Engineer: The target is a cysteine protease: MNKCNKVFQDSFGKKGTCVTACIASLLQIDFNEVPRFIDLVEGIEPYQEKANEFYRLIFGFLNDNGYAMARYHYGNKDEYLPFHSDENFFYIVCGTSKRGNDHAVIYNNGFPYHDPHGDDGFVSDPFVAEVIYKVSE

The starting minibinder is: MEIYTEVYLDKDNELEKLKVYKDGKEYVFTAEEAEELEKLIVGDSFPVKNPPAVVKFLQKLIKLL

This is the structural model for those sequences.
Amino acid sequence: MNKCNKVFQDSFGKKGTCVTACIASLLQIDFNEVPRFIDLVEGIEPYQEKANEFYRLIFGFLNDNGYAMARYHYGNKDEYLPFHSDENFFYIVCGTSKRGNDHAVIYNNGFPYHDPHGDDGFVSDPFVAEVIYKVSE
Amino acid sequence: MEIYTEVYLDKDNELEKLKVYKDGKEYVFTAEEAEELEKLIVGDSFPVKNPPAVVKFLQKLIKLL
């Protein structure tokens, strides 16, 4: 995405709404217009089935709104993300927060831009970048 | 519509595999197959380090699938 509104999460820890806030930030819509995906998958076991349903719901919401996601799985996590552009390009990066839990933040052109937690801790050990785009130009 | 993409990068962060899901069908491309598709669709190699160019490629590929 080439624009981003800084939307903050309203829940923290195991029920953290960082992904909901990231999607609201990139789509430039209100936080309450994005599903609370973490709540919708509560109680699903094992963890892999929970993660599968979590992303199924995200993809479904995005597709219903004319967007799609491309997920970049890095083979080398010791380097910063390989995105290099002269224009603004906002995307989600998932990694480990300072609190030790999985966390989602927004980067612009390989640089940290928005942490929905609000403490600007961002993430270490990034493992995926998630690019949202309009399906039609 | 049901569309998502998984891009797998190797230890050098070069393209290893491309997976596109569209409307109940999964399309899996090797790095070589994805390079061939890029050349056919846009006349260039797969620009994994240029996300705007990857987005344009995916937009065109989805229409063909």
């Amino acid at each position: 995405m080439n624009k981003c509104n800084k939307v903050f999460q309203d829940s923290f820890g195991k029920k953290g709404t960082c992904v909901t806030a990231c999607i609201a930030s990139l789509l430039q819509i209100d936080f309450n217009e994005v599903p609370r995906f973490i709540d919708l998958v509560e109680g699903i076991e094992p963890y892999q089935e929970k993660a599968n349903e979590f992303y199924r719901l995200i993809f479904g919401f995005l597709n219903d709104n004319g967007y799609a996601m491309a997920r970049y799985h890095y083979g080398n996590k010791d380097e910063y993300l390989p995105f290099h552009s002269d224009e603004n390009f906002f995307y989600i990066v998932c990694g480990t927060s300072k609190r030790g839990n999985d966390h989602a933040v927004i980067y612009n052109n390989g640089f940290p831009y928005h942490d929905p937690h609000g403490d600007d801790g961002f993430v270490s050990d990034p493992f995926v970048a998630e690019v949202i785009y309009k399906v039609s130009e | 519509m049901e569309i998502y993409t998984e891009v797998y990068l190797d230890k050098d962060n070069e393209l290893e595999k491309l997976k596109v899901y569209k409307d109940g069908k999964e399309y899996v491309f090797t790095a070589e197959e994805a390079e061939e598709l890029e050349k056919l669709i846009v006349g260039d190699s797969f620009p994994v380090k240029n996300p705007p160019a990857v987005v344009k490629f995916l937009q065109k590929l989805i229409k063909l699938l």

Where do they meet?

Analyst: The binder's first strand pairs with the target strand spanning M69 to H73, while its second helix lies against target F83, F89 and Y133. All structures and binding changes here are computed, not measured.

Engineer: Binder I3 touches target A68 and V135, V7 touches target Y72, and K11 makes little contact. Does I3V/V7I/K11D strengthen or weaken the complex?

Analyst: It is predicted to strengthen it, and becomes the parent sequence. V3 loses that packing, I7 keeps its contacts, and D11 gains a backbone hydrogen bond to target N76. Isoleucine may cover target Y72 better, but no substitution is isolated.

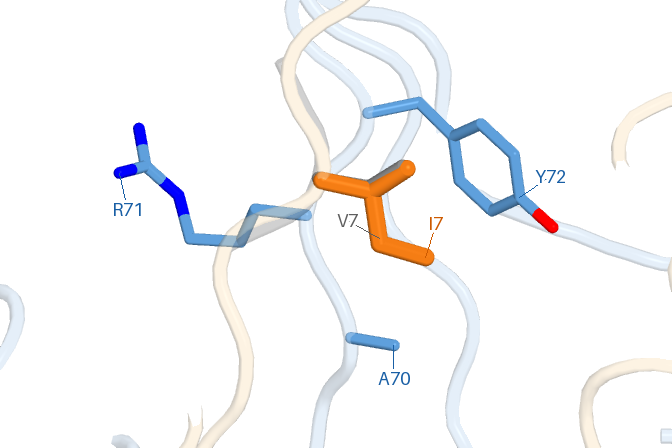
V7I is shown beside target A70, R71 and Y72, with the old side chain gray, the new orange and the target blue. Dashes in these pictures mark polar contacts in a single prediction; the text counts only contacts that most of the models share.

Engineer: V55 and Q59 rest on target Y133; K17 has no lasting contact. Does K17V/V55I/Q59R improve recognition?

Analyst: No, predicted recognition is unaffected, so the parent sequence stays. I55 adds target V131 and R59 forms a salt bridge with target E137, perhaps offset by packing lost at binder M1 and I62.

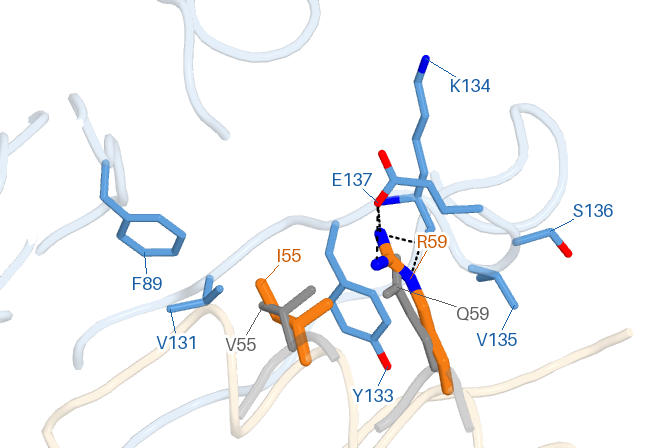
Q59R and V55I appear with target V131, Y133 and E137.

Engineer: Y4, D11 and I62 contact target F59, N76 and Y133, respectively. Would Y4F/D11N/I62L lose grip?

Analyst: No, its modelled grip stays the same. F4 and L62 keep their partners while N11 loses the hydrogen bond, suggesting that this bond and Y4's hydroxyl are dispensable.

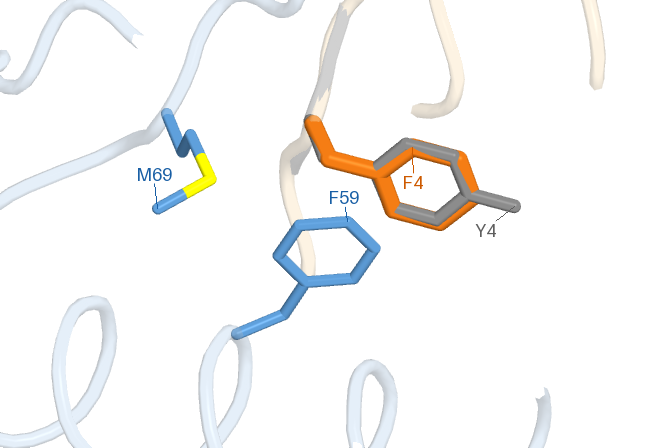
Y4F appears with target F59 and M69.

Engineer: V3 hydrogen-bonds to target N63, D10 grazes target N76, and V55 meets target F89 and Y133. Should I prioritize V3I/D10N/V55I?

Analyst: No particular reason; predicted binding is unchanged. I3 regains its packing and I55 reaches target V131, but these contacts apparently add little.

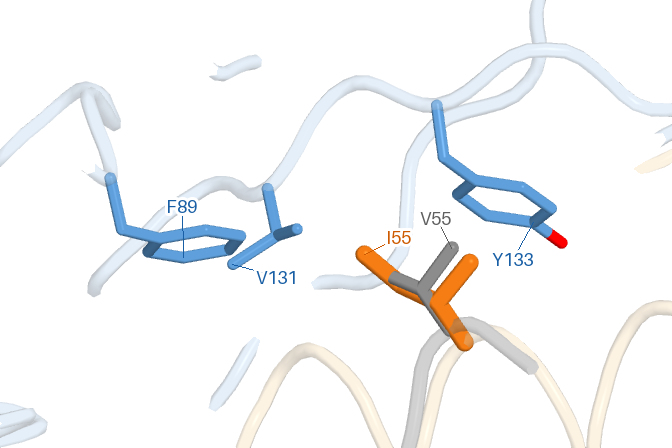
V55I appears with target F89, V131 and Y133.

Engineer: E2 and V3 lie by target N63, and Y4 against target F59. Judge E2A/V3A/Y4L: does binding drop?

Analyst: Yes, predicted binding drops sharply, although L4 adds target M69 and R71. Binder M1 loses target V135. Removing the aromatic ring or the strand-favoring valine may be responsible.

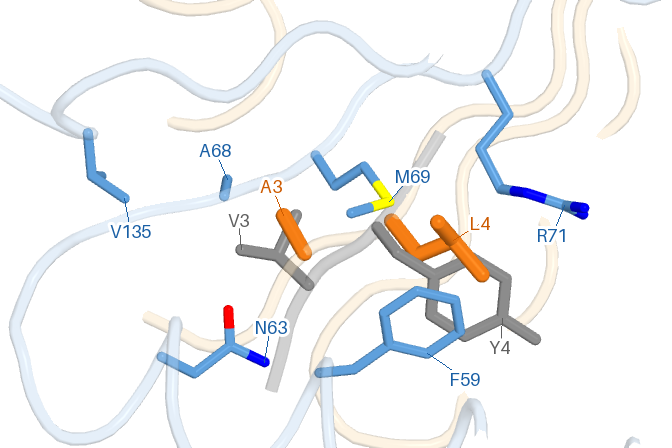
Y4L and V3A appear with target F59, N63 and M69.

Engineer: E2 grazes target N63, V55 touches target F89 and Y133, and Q59 hydrogen-bonds to target K134's backbone. What would you expect from E2K/V55Y/Q59L?

Analyst: Probably weaker binding. K2 gains a salt bridge with target D64, but Y55 loses target F89 and leucine cannot make glutamine's hydrogen bond, losses that may outweigh it.

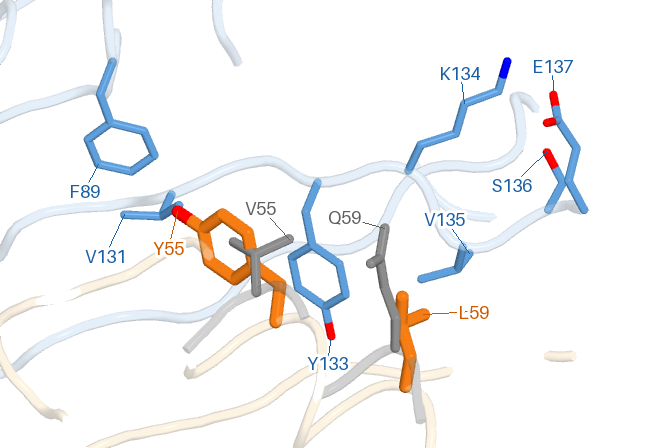
Q59L and V55Y appear with target F89, Y133 and K134.

Engineer: T5 sits on target A70 and Y8 on target H73; E38, in the first helix, has no stable contact. Does T5V/Y8F/E38M strengthen or weaken the complex?

Analyst: It strengthens the modelled complex and becomes the parent sequence. The contacts are unchanged and don't explain why. All three substitutions reduce polarity, which might help burial or folding.

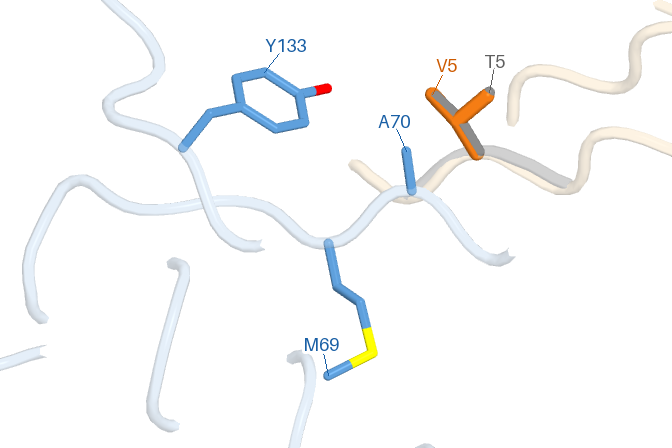
T5V appears with target M69, A70 and Y133.

Engineer: Y4 touches target F59, while loop residues E2 and K49 only skim the surface. Does E2N/Y4H/K49G improve recognition?

Analyst: No, computed recognition is unaffected. G49 gains a backbone hydrogen bond with target H84, and H4 keeps target F59, suggesting another flat ring can serve there.

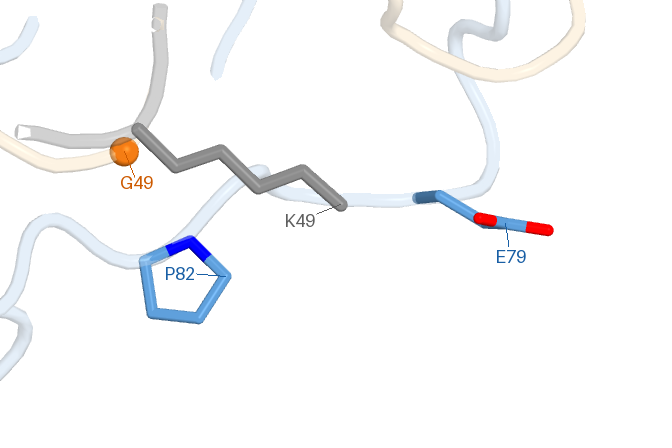
K49G appears with target E79 and P82.

Engineer: V5, I7 and L9 pair with the target strand, covering its A70, Y72 and Y74. Would V5Y/I7Y/L9S lose grip?

Analyst: Yes, its predicted grip loosens greatly. Positions 7 and 9 lose their backbone pairing, and Y5 keeps only the bond to target R71. Bulky tyrosines combined with a small serine probably peel the strand away.

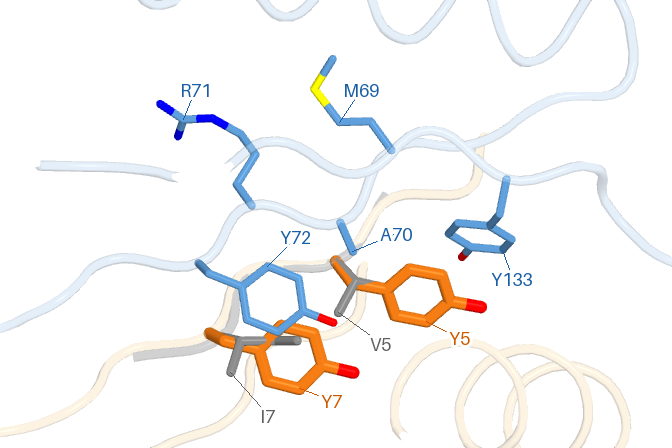
I7Y and V5Y appear with target A70, R71 and Y72.

Engineer: L9 spans target Y72 to Y74, N50 brushes target F83, and Q59 contacts target Y133, K134 and E137. Should I prioritize L9I/N50E/Q59W?

Analyst: No, deprioritize it; predicted binding falls. I9 packs only against target Y74, and W59 trades glutamine's contacts for target V135. Either loss could matter.

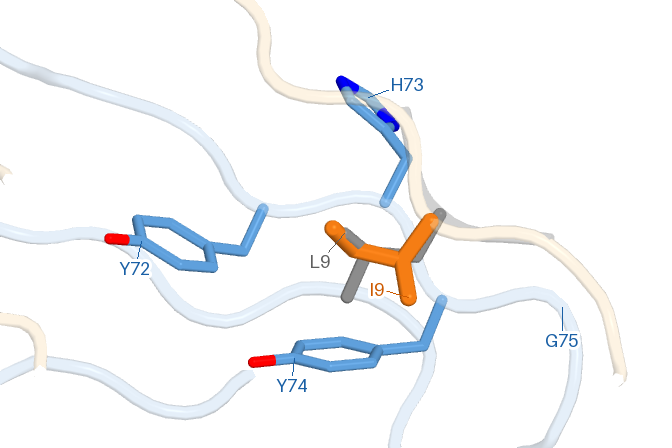
L9I appears with target Y72, H73 and Y74.

Engineer: M1 touches target V135, V5 touches target A70, and E6 forms a salt bridge with target R71. Judge M1E/V5I/E6R: does binding drop?

Analyst: Yes, it drops in the prediction. I5 adds target Y133, but E1 loses its packing, and R6 loses the bridge and a hydrogen bond to target H73. Placing positive charge beside target R71 probably hurts.

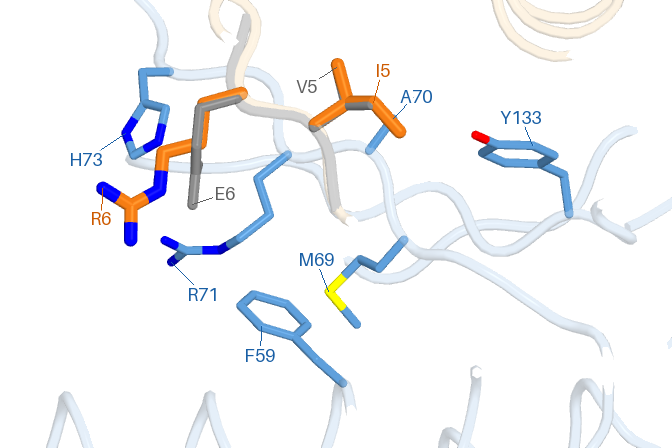
V5I and E6R appear with target A70, R71 and H73.

Engineer: E2 skims target N63, Y4 meets target F59, and Q59 meets target Y133 and E137. What would you expect E2D/Y4H/Q59R to do to binding?

Analyst: Probably nothing. H4 keeps its partner, and R59 adds target V135 while still hydrogen-bonding to target K134, so both seem to preserve the old roles.

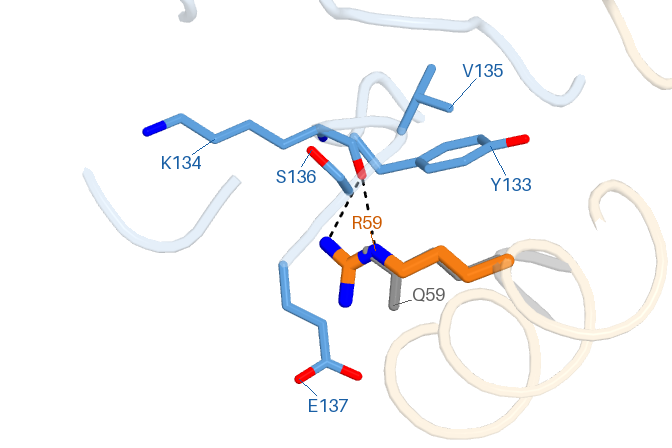
Q59R appears with target Y133, K134 and E137.

Engineer: E2 makes little contact, E6 engages target R71 and H73, and F8 leans on that histidine. Does E2A/E6W/F8I strengthen or weaken the complex?

Analyst: It is predicted to weaken it severely. W6 touches target H73 but loses the salt bridge and hydrogen bond, while I8 hardly reaches the histidine. Losing both charge pairing and ring packing is the likely cost.

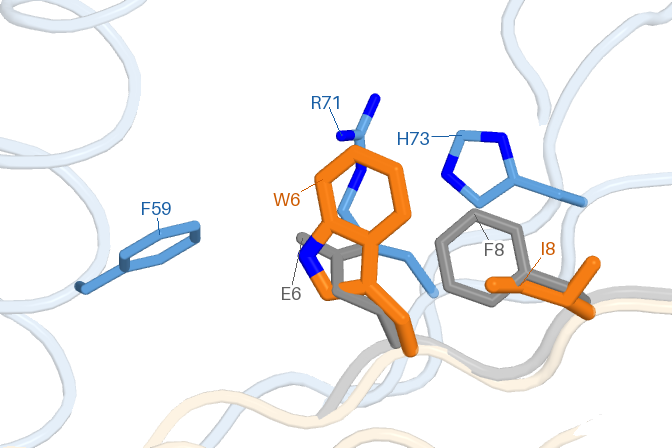
E6W and F8I appear with target R71 and H73.

Engineer: V5, I7 and V55 touch target A70, Y72 and Y133, respectively. Does V5M/I7L/V55N improve recognition?

Analyst: No, predicted recognition worsens. Those contacts persist, but binder L9 loses target Y72 and binder I62 loses target Y133. The strand may prefer beta-branched residues, or polar asparagine may suit the aromatic patch poorly.

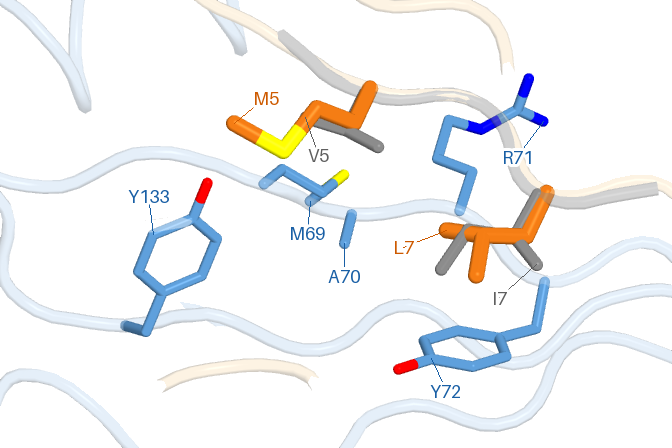
V5M and I7L appear with target A70, Y72 and Y133.

Engineer: M1 rests on target V135, V54 grazes target Y72, and V55 meets target Y133. Would M1Y/V54F/V55Y lose grip?

Analyst: Yes, its modelled grip loosens greatly. F54 reaches target Y72, but binder L9 loses that contact, and positions 1 and 58 lose their packing. Adjacent large rings may crowd the helix face.

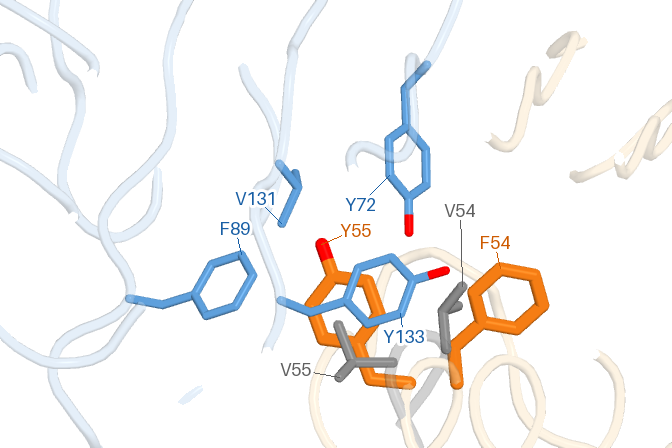
V55Y and V54F appear with target Y72, F89 and Y133.

Engineer: I7 and F8 lie against target Y72 and H73, and K60 brushes target E137. Should I prioritize I7Y/F8W/K60P?

Analyst: No, deprioritize it; computed binding falls. Both new rings keep their partners, but binder L9 loses target Y72. Crowding is plausible, as is proline disrupting the second helix.

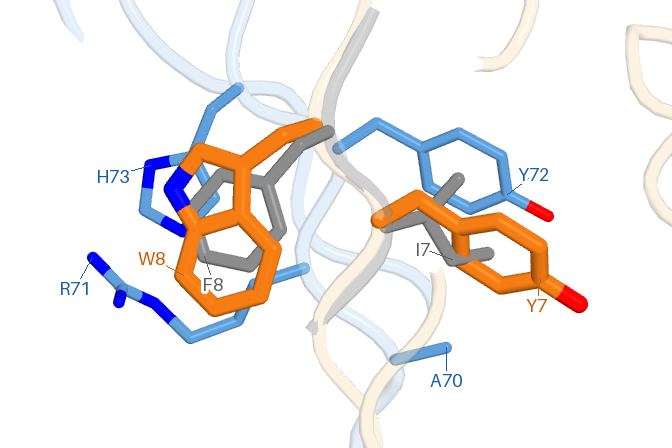
I7Y and F8W appear with target Y72 and H73.

Engineer: V5 sits on target A70, while E2 and D11 make only glancing contact. Judge E2D/V5T/D11K: does binding drop?

Analyst: No, predicted binding holds steady. T5, shaped like valine, keeps the same contacts. Undoing T5V and K11D here suggests neither is essential to the earlier gains.

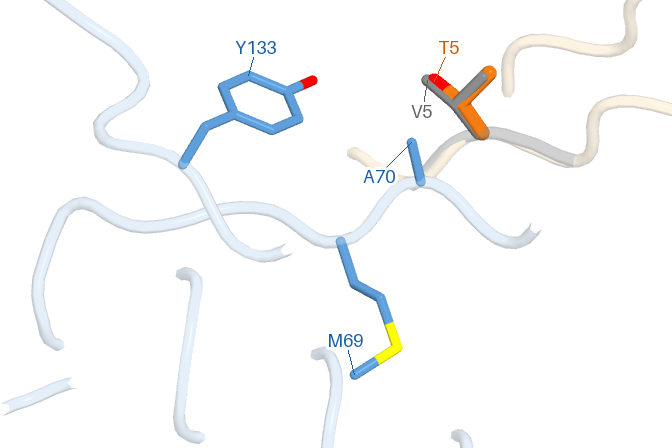
V5T appears with target M69, A70 and Y133.

Engineer: Y4 touches target F59, L9 covers target Y72 to Y74, and K60 skims target E137. What would you expect from Y4D/L9Q/K60R?

Analyst: Probably weaker binding. D4 and R60 gain salt bridges with target R71 and E137, but Q9 packs only against target Y74. The new charge pairs apparently cannot replace the ring and leucine.

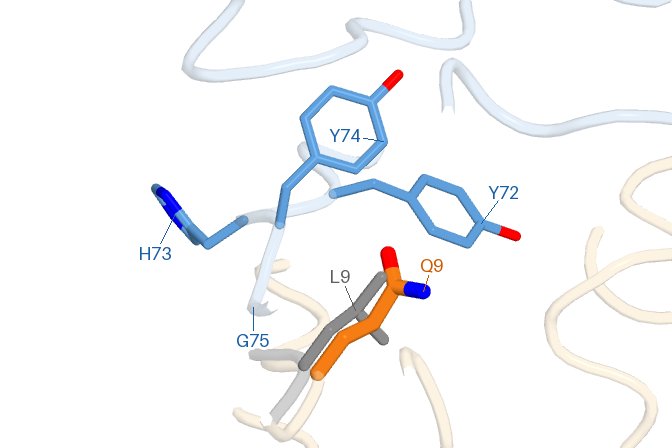
L9Q appears with target Y72, H73 and Y74.

Engineer: Which design comes out best?

Analyst: The predictions favor I3V/V7I/K11D combined with T5V/Y8F/E38M, whose interface is confidently modelled: MEVYVEIFLDDDNELEKLKVYKDGKEYVFTAEEAEELMKLIVGDSFPVKNPPAVVKFLQKLIKLL

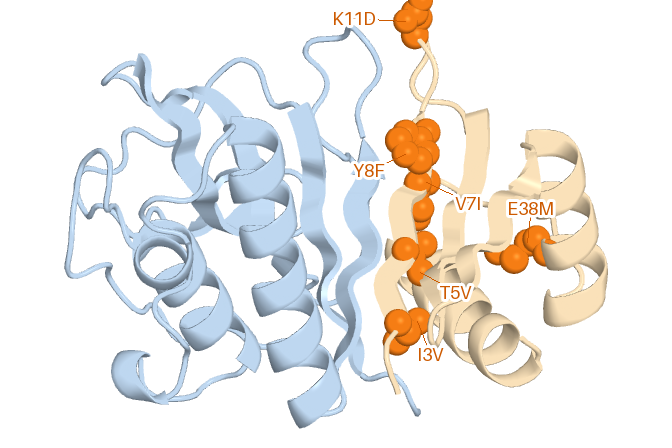
The final complex shows the target in pale blue, the binder in pale orange and the substituted side chains as orange spheres.

Engineer: What does this target want from a binder?

Analyst: Since substitutions come in groups, individual preferences are inferences. The predictions favor a strand paired with target M69, R71 and H73. On the binder, that means a ring at 4, valine or threonine at 5, isoleucine at 7 and leucine at 9, with glutamate at 6 for target R71 and phenylalanine at 8 for target H73.

In the helix, they favor a modest hydrophobic residue at 55 against target Y133, and glutamine or arginine at 59 to hydrogen-bond with target K134's backbone. Binder P51 and P52 cover target F89 but are never varied.

They disfavor tyrosine at 7 or 55, losing the acid at 6, and trading hydrophobic packing for extra salt bridges.